A protein surface that mixes acidic and basic side chains with neutral amides and small nonpolar patches poses a chemical problem: a binder must make up for the water it strips from each polar group while also fitting the shape beneath. Our example is an acyl carrier protein from Streptomyces, and the binder is an antibody Fv. All structures and outcomes here are computed rather than measured, so real binding may differ.

Target: MFRRNKIESKNESNGESASEAGPVTEEAIRGWMVDYLQNKLSVDPSQVDTTRSFEDYGLDSRAGIQMCGKLEKFVELRLSPALLYEHSSIDAVATHLGQRLSEESSH

Starting antibody: VH: QITLKESGPTLVKPTQTLTLTCTVSGFSLTLHNVHWIRQPPGKALEWLGVIKVYGPNAYNAAFMSRLTITKDNSKNQVVLTMNNMDPVDTATYYCARQNAKSGAAAYWGQGTLVTVSS VL: DIQMTQSPSSLSASVGDRVTITCKASQDIDDELAWYQQKPGKAPKLLIYDASSRDTGVPDRFSGSGYGTDFTFTISSLQPEDIATYFCQQYDSLPYTFGQGTKLEIK

Here is the predicted structure of the unmutated complex.
């Protein structure tokens, strides 16, 4: 149900920040997921480790499905209910979805 | 003790660039997001943007074309740069640390009033 | 952007009165809502986070409730030092947005 994020980055990441309406990047997905964990699961910033499994953060199946639903709206892609099972860390999900989004925009 | 303090000019002329520095203490900029928020006199708070530990900066679309946030982790400084100032940009400017447990902010700077006038 | 609408915009009440302020979000924000108190010339002070949790040191007379789109902030027994403007903020998604505020005065 979430609308596309109207906020664009213009910080100095090397490479190219192409456009404000362009596809969501791997880096933006990683940031979104860290924000979600901190806001929804109250994860302390000092305990954030983007390589650690969602299970270690206390993300149960119901919370995982809810997270996937909100992430689906953020990236504007249909996501499998098994996403967080198949890609069990923030880095794994961000890399996977970043690649999917990059491949779609190149077509 | 966690503190934030905004510093910079209090009077700028129309068309000039505003640069404000938020100096932080008692926490690391490598662990906590910092937001900039402003409040025009007698009006609601307006969120300007955030510099994040993870992910790119995010900016309010209304200001994005003239707003840049940077930081220096070793100097404990977050810098707001806002180009092409106009009298409607007269406001108190705050920096705030995002809470560890939520997106709310318990730690705000005292704010600095910036007046944009000829 | 998520629009936050507060009611009323101003309110006059007596010491000892129960005061209720409402905040409505334009879309579902779960419990990702804070209430702040702001006195003239001062920075906002966080009172309530996650819709109903009091921040450290906040007196018990302040409370909040709600989930989804409709939220309520209550002062159970108004005190003279509670003269301030009160406003809500959502942090479900960026950009974070604030209610326009409720100015509270004592008769």
């Amino acid at each position: 149900m979430f609308r596309r994020n109207k906020i664009e980055s213009k910080n100095e990441s090397n490479g190219e920040s192409a456009s404000e309406a362009g596809p969501v990047t791997e880096e933006a997905i990683r940031g979104w997921m860290v924000d979600y964990l901190q806001n929804k699961l109250s994860v302390d910033p000092s305990q954030v480790d983007t390589t650690r499994s969602f299970e270690d953060y206390g993300l149960d199946s119901r919370a995982g499905i809810q997270m996937c639903g909100k992430l689906e709206k953020f990236v504007e892609l249909r996501l499998s209910p098994a996403l967080l099972y198949e890609h069990s860390s923030i880095d794994a999900v961000a890399t996977h979805l970043g690649q999917r989004l990059s491949e779609e925009s190149s077509h | 003790q966690i503190t934030l303090k905004e510093s910079g000019p209090t009077l700028v002329k129309p068309t000039q660039t505003l640069t404000l520095t938020c100096t932080v203490s008692g926490f690391s900029l490598t662990l906590h997001n910092v937001h900039w928020i402003r409040q025009p006199p007698g009006k609601a708070l307006e969120w300007l943007g955030v510099i994040k530990v993870y992910g790119p900066n995010a900016y309010n679309a209304a200001f994005m074309s003239r707003l840049t946030i940077t930081k220096d982790n070793s100097k404990n400084q977050v810098v707001l740069t806002m180009n092409n100032m106009d009298p409607v940009d007269t406001a108190t400017y705050y920096c705030a640390r995002q809470n560890a447990k939520s997106g709310a902010a318990a730690y705000w700077g005292q704010g600095t009033l910036v007046t944009v006038s000829s | 952007d998520i629009q936050m609408t507060q009611s009323p915009s101003s309110l006059s009440a007596s010491v000892g009165d129960r005061v209720t302020i409402t905040c409505k979000a334009s879309q579902d924000i779960d419990d990702e809502l804070a209430w702040y108190q702001q006195k003239p010339g001062k920075a906002p002070k966080l009172l309530i986070y996650d819709a109903s949790s009091r921040d450290t040191g906040v007196p018990d007379r302040f409370s909040g409730s709600g989930y989804g789109t409709d939220f309520t902030f209550t002062i159970s027994s108004l005190q003279p030092e509670d003269i301030a403007t009160y406003f809500c903020q959502q942090y479900d998604s960026l950009p974070y947005t604030f209610g326009q505020g409720t100015k509270l005065e004592i008769k």

HC and LC mark the antibody's heavy and light chains, each numbered sequentially. Each mutant is compared with the reference, the best design so far.

It is through D to Y at LC position 92, in CDR-L3, that we first modify the binder, and its predicted affinity rises. The aspartate forms salt bridges with target K40 and K70, whereas the tyrosine lies against target M1. LC D30 already pairs with both lysines, so another acid may be worth less here than an aromatic surface. This mutant becomes the reference.

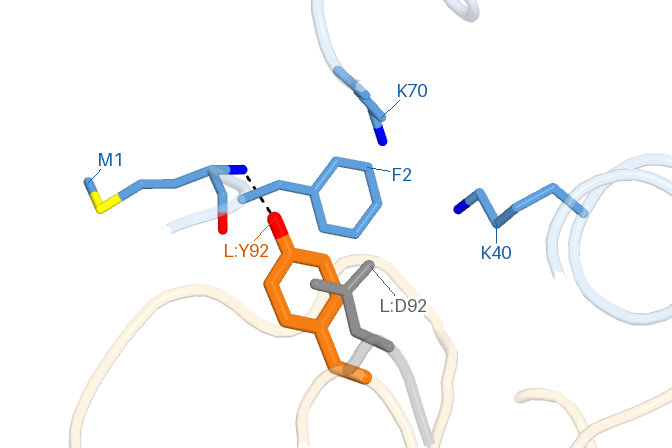
D to Y at LC position 92, with the old side chain gray, the new one orange, and target M1, F2, K40 and K70 blue. The close-ups each come from a single predicted structure, whose polar contacts are dashed; the description keeps to bonds found in a majority of the models.

The mutant with A to S at HC position 100, in CDR-H3, is predicted to be about as good a binder as the reference. Either small side chain rests against target P45, and the hydroxyl finds no new partner. Alanine stays.

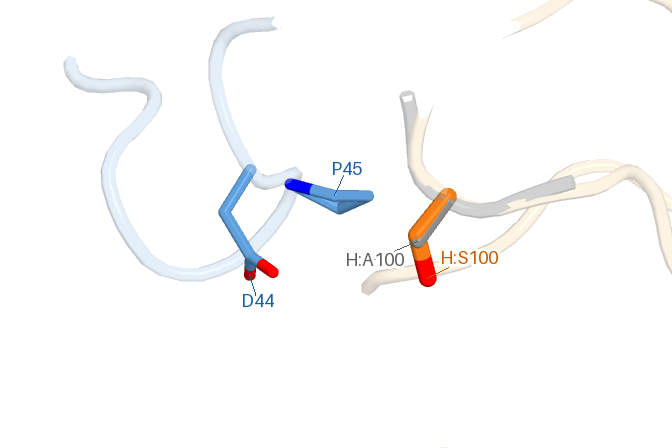
A to S at HC position 100, with target D44 and P45.

With G to P at HC position 103, also in CDR-H3, the binder is expected to bind about as avidly as the reference. Both residues only graze target N39. The pose shifts, and HC M64, HC K101 and LC D31 lose contacts with target E8, S42 and K40, respectively. The contacts do not explain why this costs so little. We keep glycine.

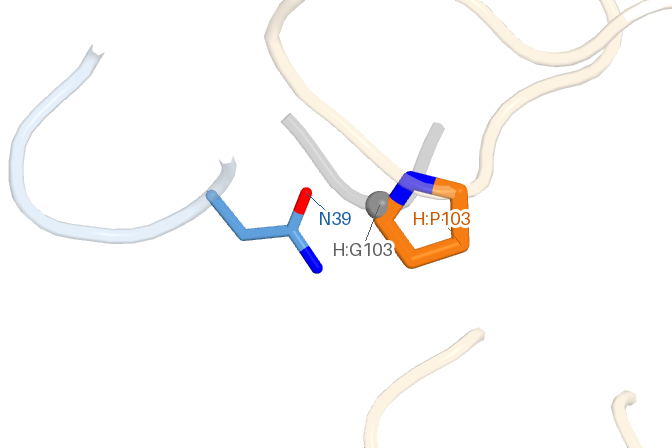
G to P at HC position 103, with target N39.

What happens with L to A at HC position 31, in CDR-H1, is that predicted binding drops sharply. Leucine only brushes target P45 and S46, yet with alanine the antibody cannot be placed reliably. Nonpolar bulk may matter more here than such light contact suggests, and leucine is retained.

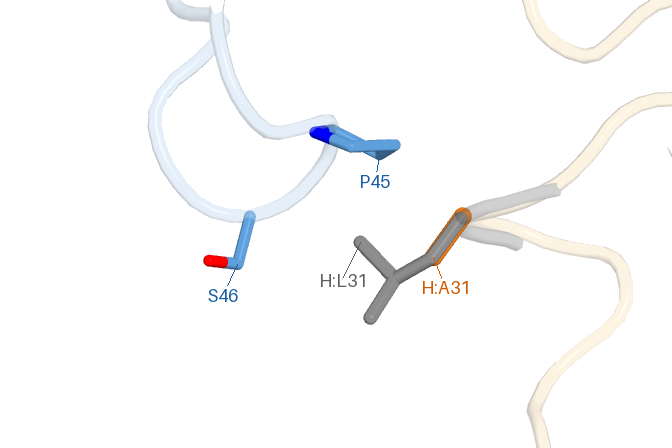
L to A at HC position 31, laid onto the reference pose, with target P45 and S46.

We next modify CDR-H1 through N to K at HC position 33, and computed affinity falls steeply. The asparagine just reaches target D35, while the mutant has no dependable pose. Lysine near an acid looks attractive, but HC K52 pairs with that acid from the start, so another long cation may crowd the site. The mutation is dropped.

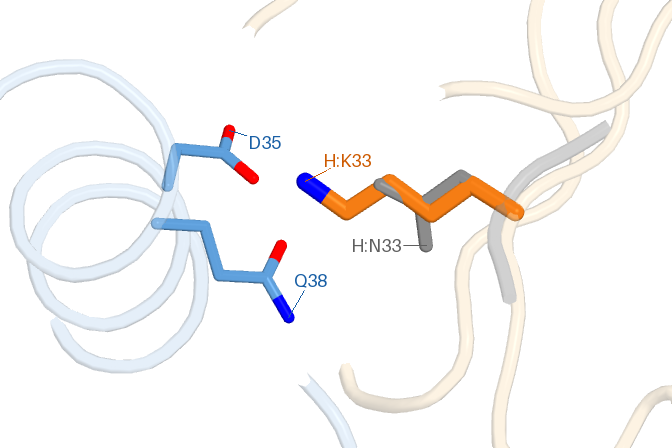
N to K at HC position 33, laid onto the reference pose, with target D35 and Q38.

The mutant with D to S at LC position 30, in CDR-L1, is modelled as a far worse binder than the reference. The aspartate bridges to target K40 and K70; with serine, the binding arrangement becomes uncertain. A short neutral side chain presumably cannot replace this charge pairing, especially with LC D92 already gone. Aspartate remains.

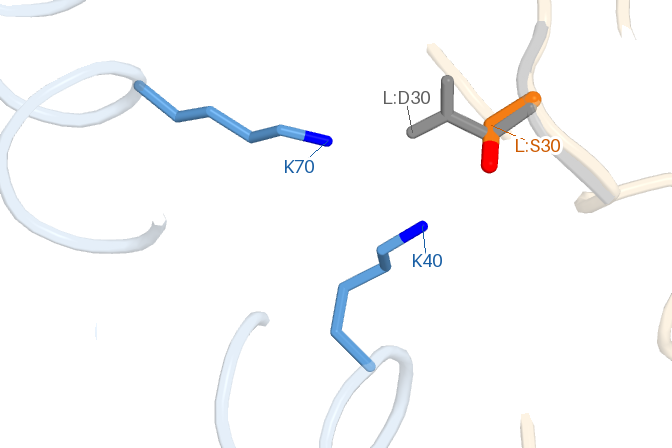
D to S at LC position 30, laid onto the reference pose, with target K40 and K70.

With K to T at HC position 101, in CDR-H3, the binder is expected to bind much less avidly. Lysine lies against target S42, whereas threonine meets target W32, D35 and Y36 in a different pose. A short, branched residue may be unable to support the original loop arrangement, so the new contacts need not be a gain. Lysine stays.

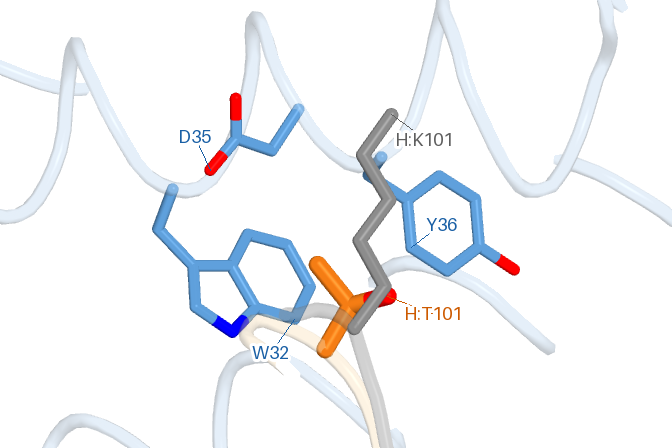
K to T at HC position 101, with the reference binder laid onto the new pose beside target W32, D35 and Y36.

With N to S at HC position 57, in CDR-H2, predicted binding goes down. A glancing contact with target S9 gives way to a backbone hydrogen bond with target E20. The pose also shifts, taking HC H32 off target P45 and HC M64 off target E8, losses that plausibly outweigh the new bond. We keep asparagine.

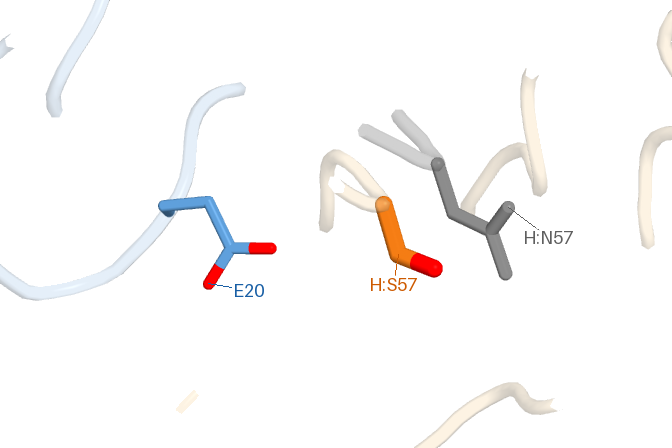
N to S at HC position 57, with target E20.

It is through D to H at LC position 50 that we modify CDR-L2, and predicted affinity rises. Aspartate scarcely meets target N39, but histidine, in a shifted pose, hydrogen-bonds to its backbone. Unlike a carboxylate, an imidazole can donate as well as accept a hydrogen bond, which may explain the gain. The reference now carries LC H50 alongside LC Y92.

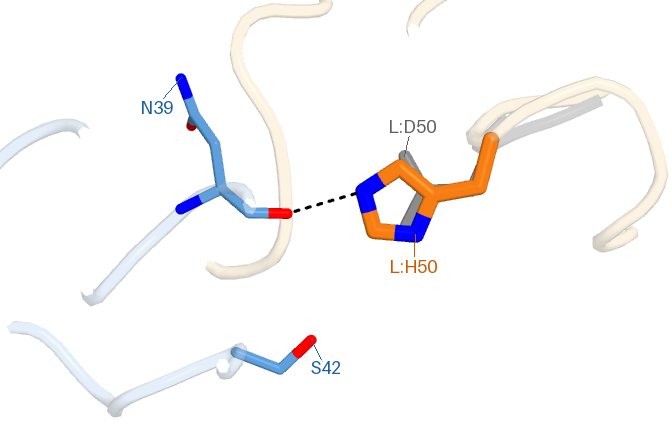
D to H at LC position 50, with target N39 and S42.

On this new background, A to S at HC position 100 gives a binder predicted to be about as good as the reference. Packing against target P45 loosens into light contact with target V43, D44 and P45, while a shift lets HC Q98 and LC Y96 hydrogen-bond to target N39. These changes may cancel, and alanine again stays.

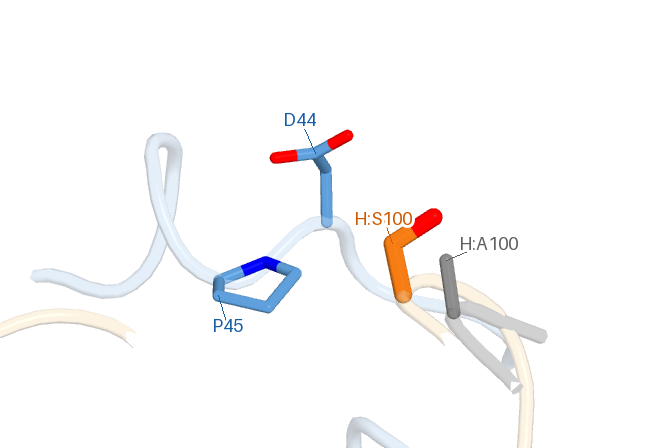
A to S at HC position 100, shown beside target D44 and P45.

With L to I at HC position 31, the binder is expected to bind more avidly than the reference. Isoleucine settles against target P45 and S46, which leucine only skims. As the pose shifts, HC Q98 hydrogen-bonds to target N39, LC Y91 packs against that same residue, and LC Y92 meets target K70. In exchange, HC K101 loses its packing with target S42, and LC E32 its salt bridge to target K40. Taken with the alanine mutant, this suggests that both bulk and branching matter. The mutation joins the reference.

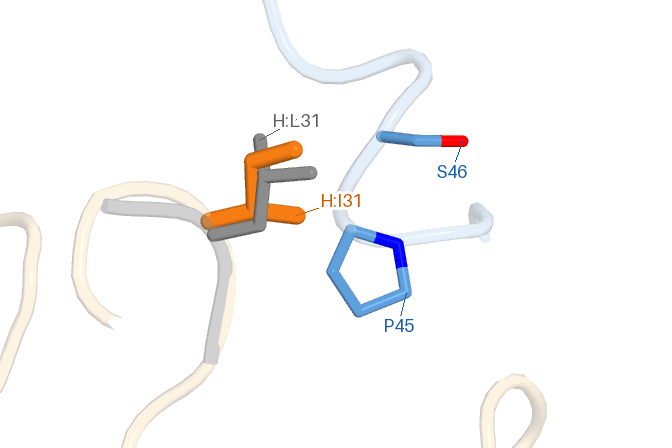
L to I at HC position 31, with target P45 and S46.

What happens with Q to E at HC position 98, in CDR-H3, is that computed binding goes down. The residue's hydrogen bond moves from target N39 to Q38, which also gains backbone bonds from HC N99 and S102 in a shifted pose. However, LC D31, Y92 and Y96 lose their interactions with target K40, K70 and N39, respectively. The light chain's losses, or a new charge in the interface, may outweigh those gains. Glutamine remains.

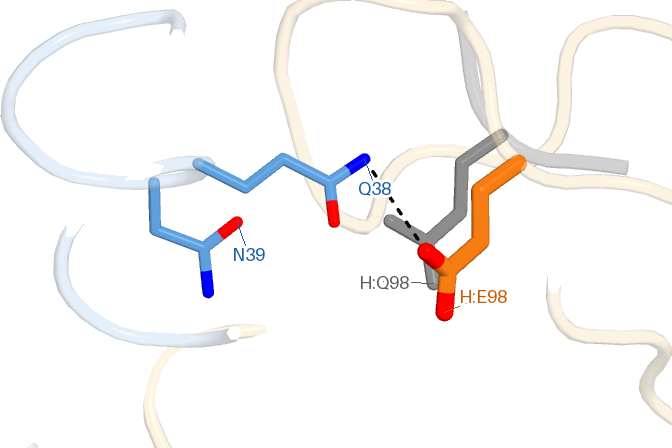
Q to E at HC position 98, with target Q38 and N39.

When we modify CDR-L3 through Y to Q at LC position 96, predicted affinity holds roughly steady. Tyrosine hydrogen-bonds to target N39, while glutamine has no lasting partner. The pose shifts, HC G103 and LC Y91 also lose contacts with that asparagine, and HC M64 gains packing against target K10. Individual contacts around target N39 thus appear dispensable. We keep tyrosine.

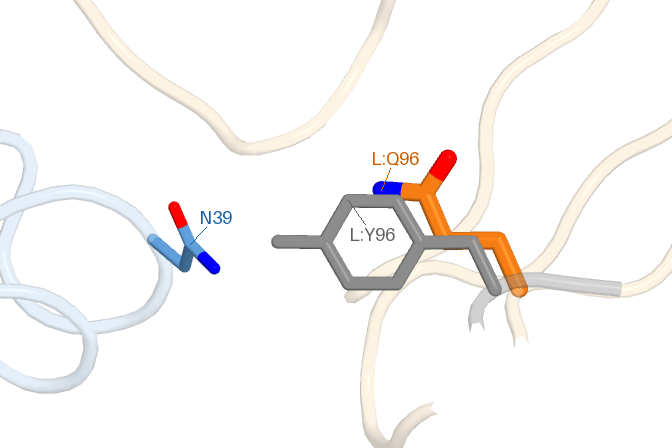
Y to Q at LC position 96, with target N39.

The mutant with Y to H at HC position 54, in CDR-H2, is predicted to be a far worse binder than the reference. Tyrosine spreads across target R30, V34, V48 and T50, and with histidine no trustworthy pose emerges. The smaller, more polar ring probably covers this partly nonpolar patch poorly. Tyrosine stays.

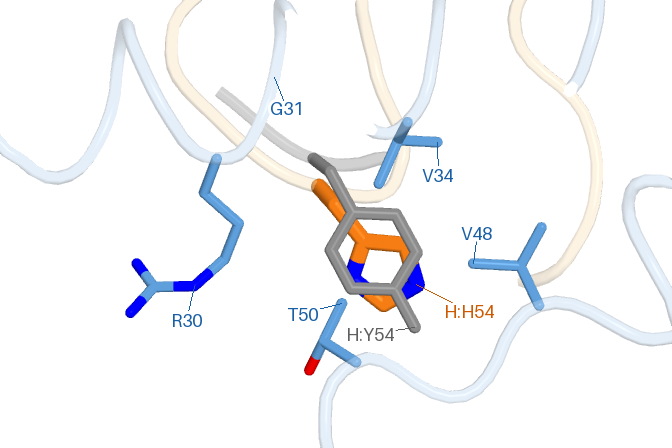
Y to H at HC position 54, laid onto the reference pose, with target R30, V34, V48 and T50.

With G to N at HC position 103, the binder is expected to bind about as avidly as the reference. Asparagine keeps the backbone hydrogen bond to target N39 and adds packing there. In the shifted pose, LC E32 takes over bonding to target N39 and K40 from HC Q98 and LC D31, while HC K101 regains packing with target S42 and LC Y92 leaves target K70. This looks like an even trade, and glycine is retained.

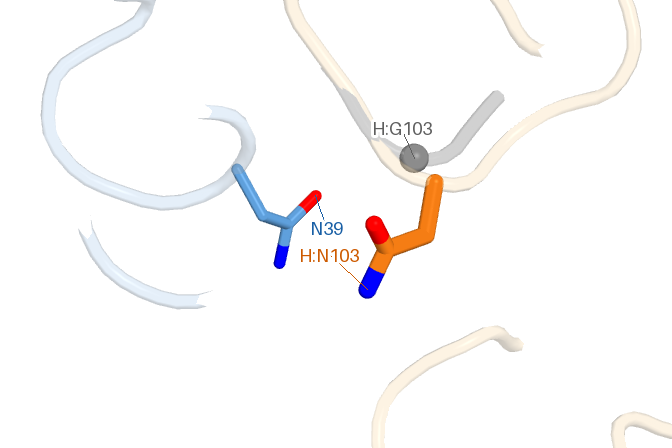
G to N at HC position 103, with target N39.

The best design overall combines D to Y at LC position 92, D to H at LC position 50, and L to I at HC position 31. It is predicted to bind far better than the starting antibody, with a confidently modelled interface.

Final antibody: VH: QITLKESGPTLVKPTQTLTLTCTVSGFSLTIHNVHWIRQPPGKALEWLGVIKVYGPNAYNAAFMSRLTITKDNSKNQVVLTMNNMDPVDTATYYCARQNAKSGAAAYWGQGTLVTVSS VL: DIQMTQSPSSLSASVGDRVTITCKASQDIDDELAWYQQKPGKAPKLLIYHASSRDTGVPDRFSGSGYGTDFTFTISSLQPEDIATYFCQQYYSLPYTFGQGTKLEIK

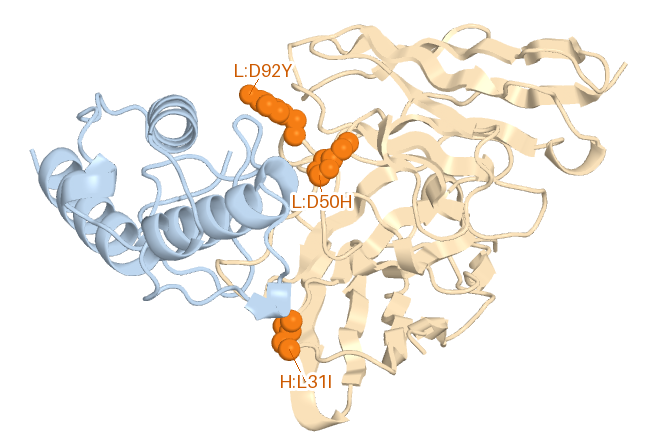
The final complex, with the target pale blue, the binder pale orange, and side chains that differ from the start as orange spheres.

What, then, does this target want? The predictions favor well-fitted packing from the heavy chain: a large aromatic ring at HC 54 over target V34 and V48, and isoleucine at HC 31 against target P45 and S46. Near target K40 and K70, they favor an acid at LC 30 but tyrosine at LC 92. Around target N39, they favor hydrogen-bonding partners, histidine at LC 50 and glutamine at HC 98, with HC K101 kept beside target S42 and HC N57 beside target K10.

HC 100, HC 103 and LC 96 tolerate the mutations tried, without clear benefit. The predictions argue against shrinking HC 31, 54, 57 or 101, removing the charge at LC 30, or introducing lysine at HC 33 or glutamate at HC 98.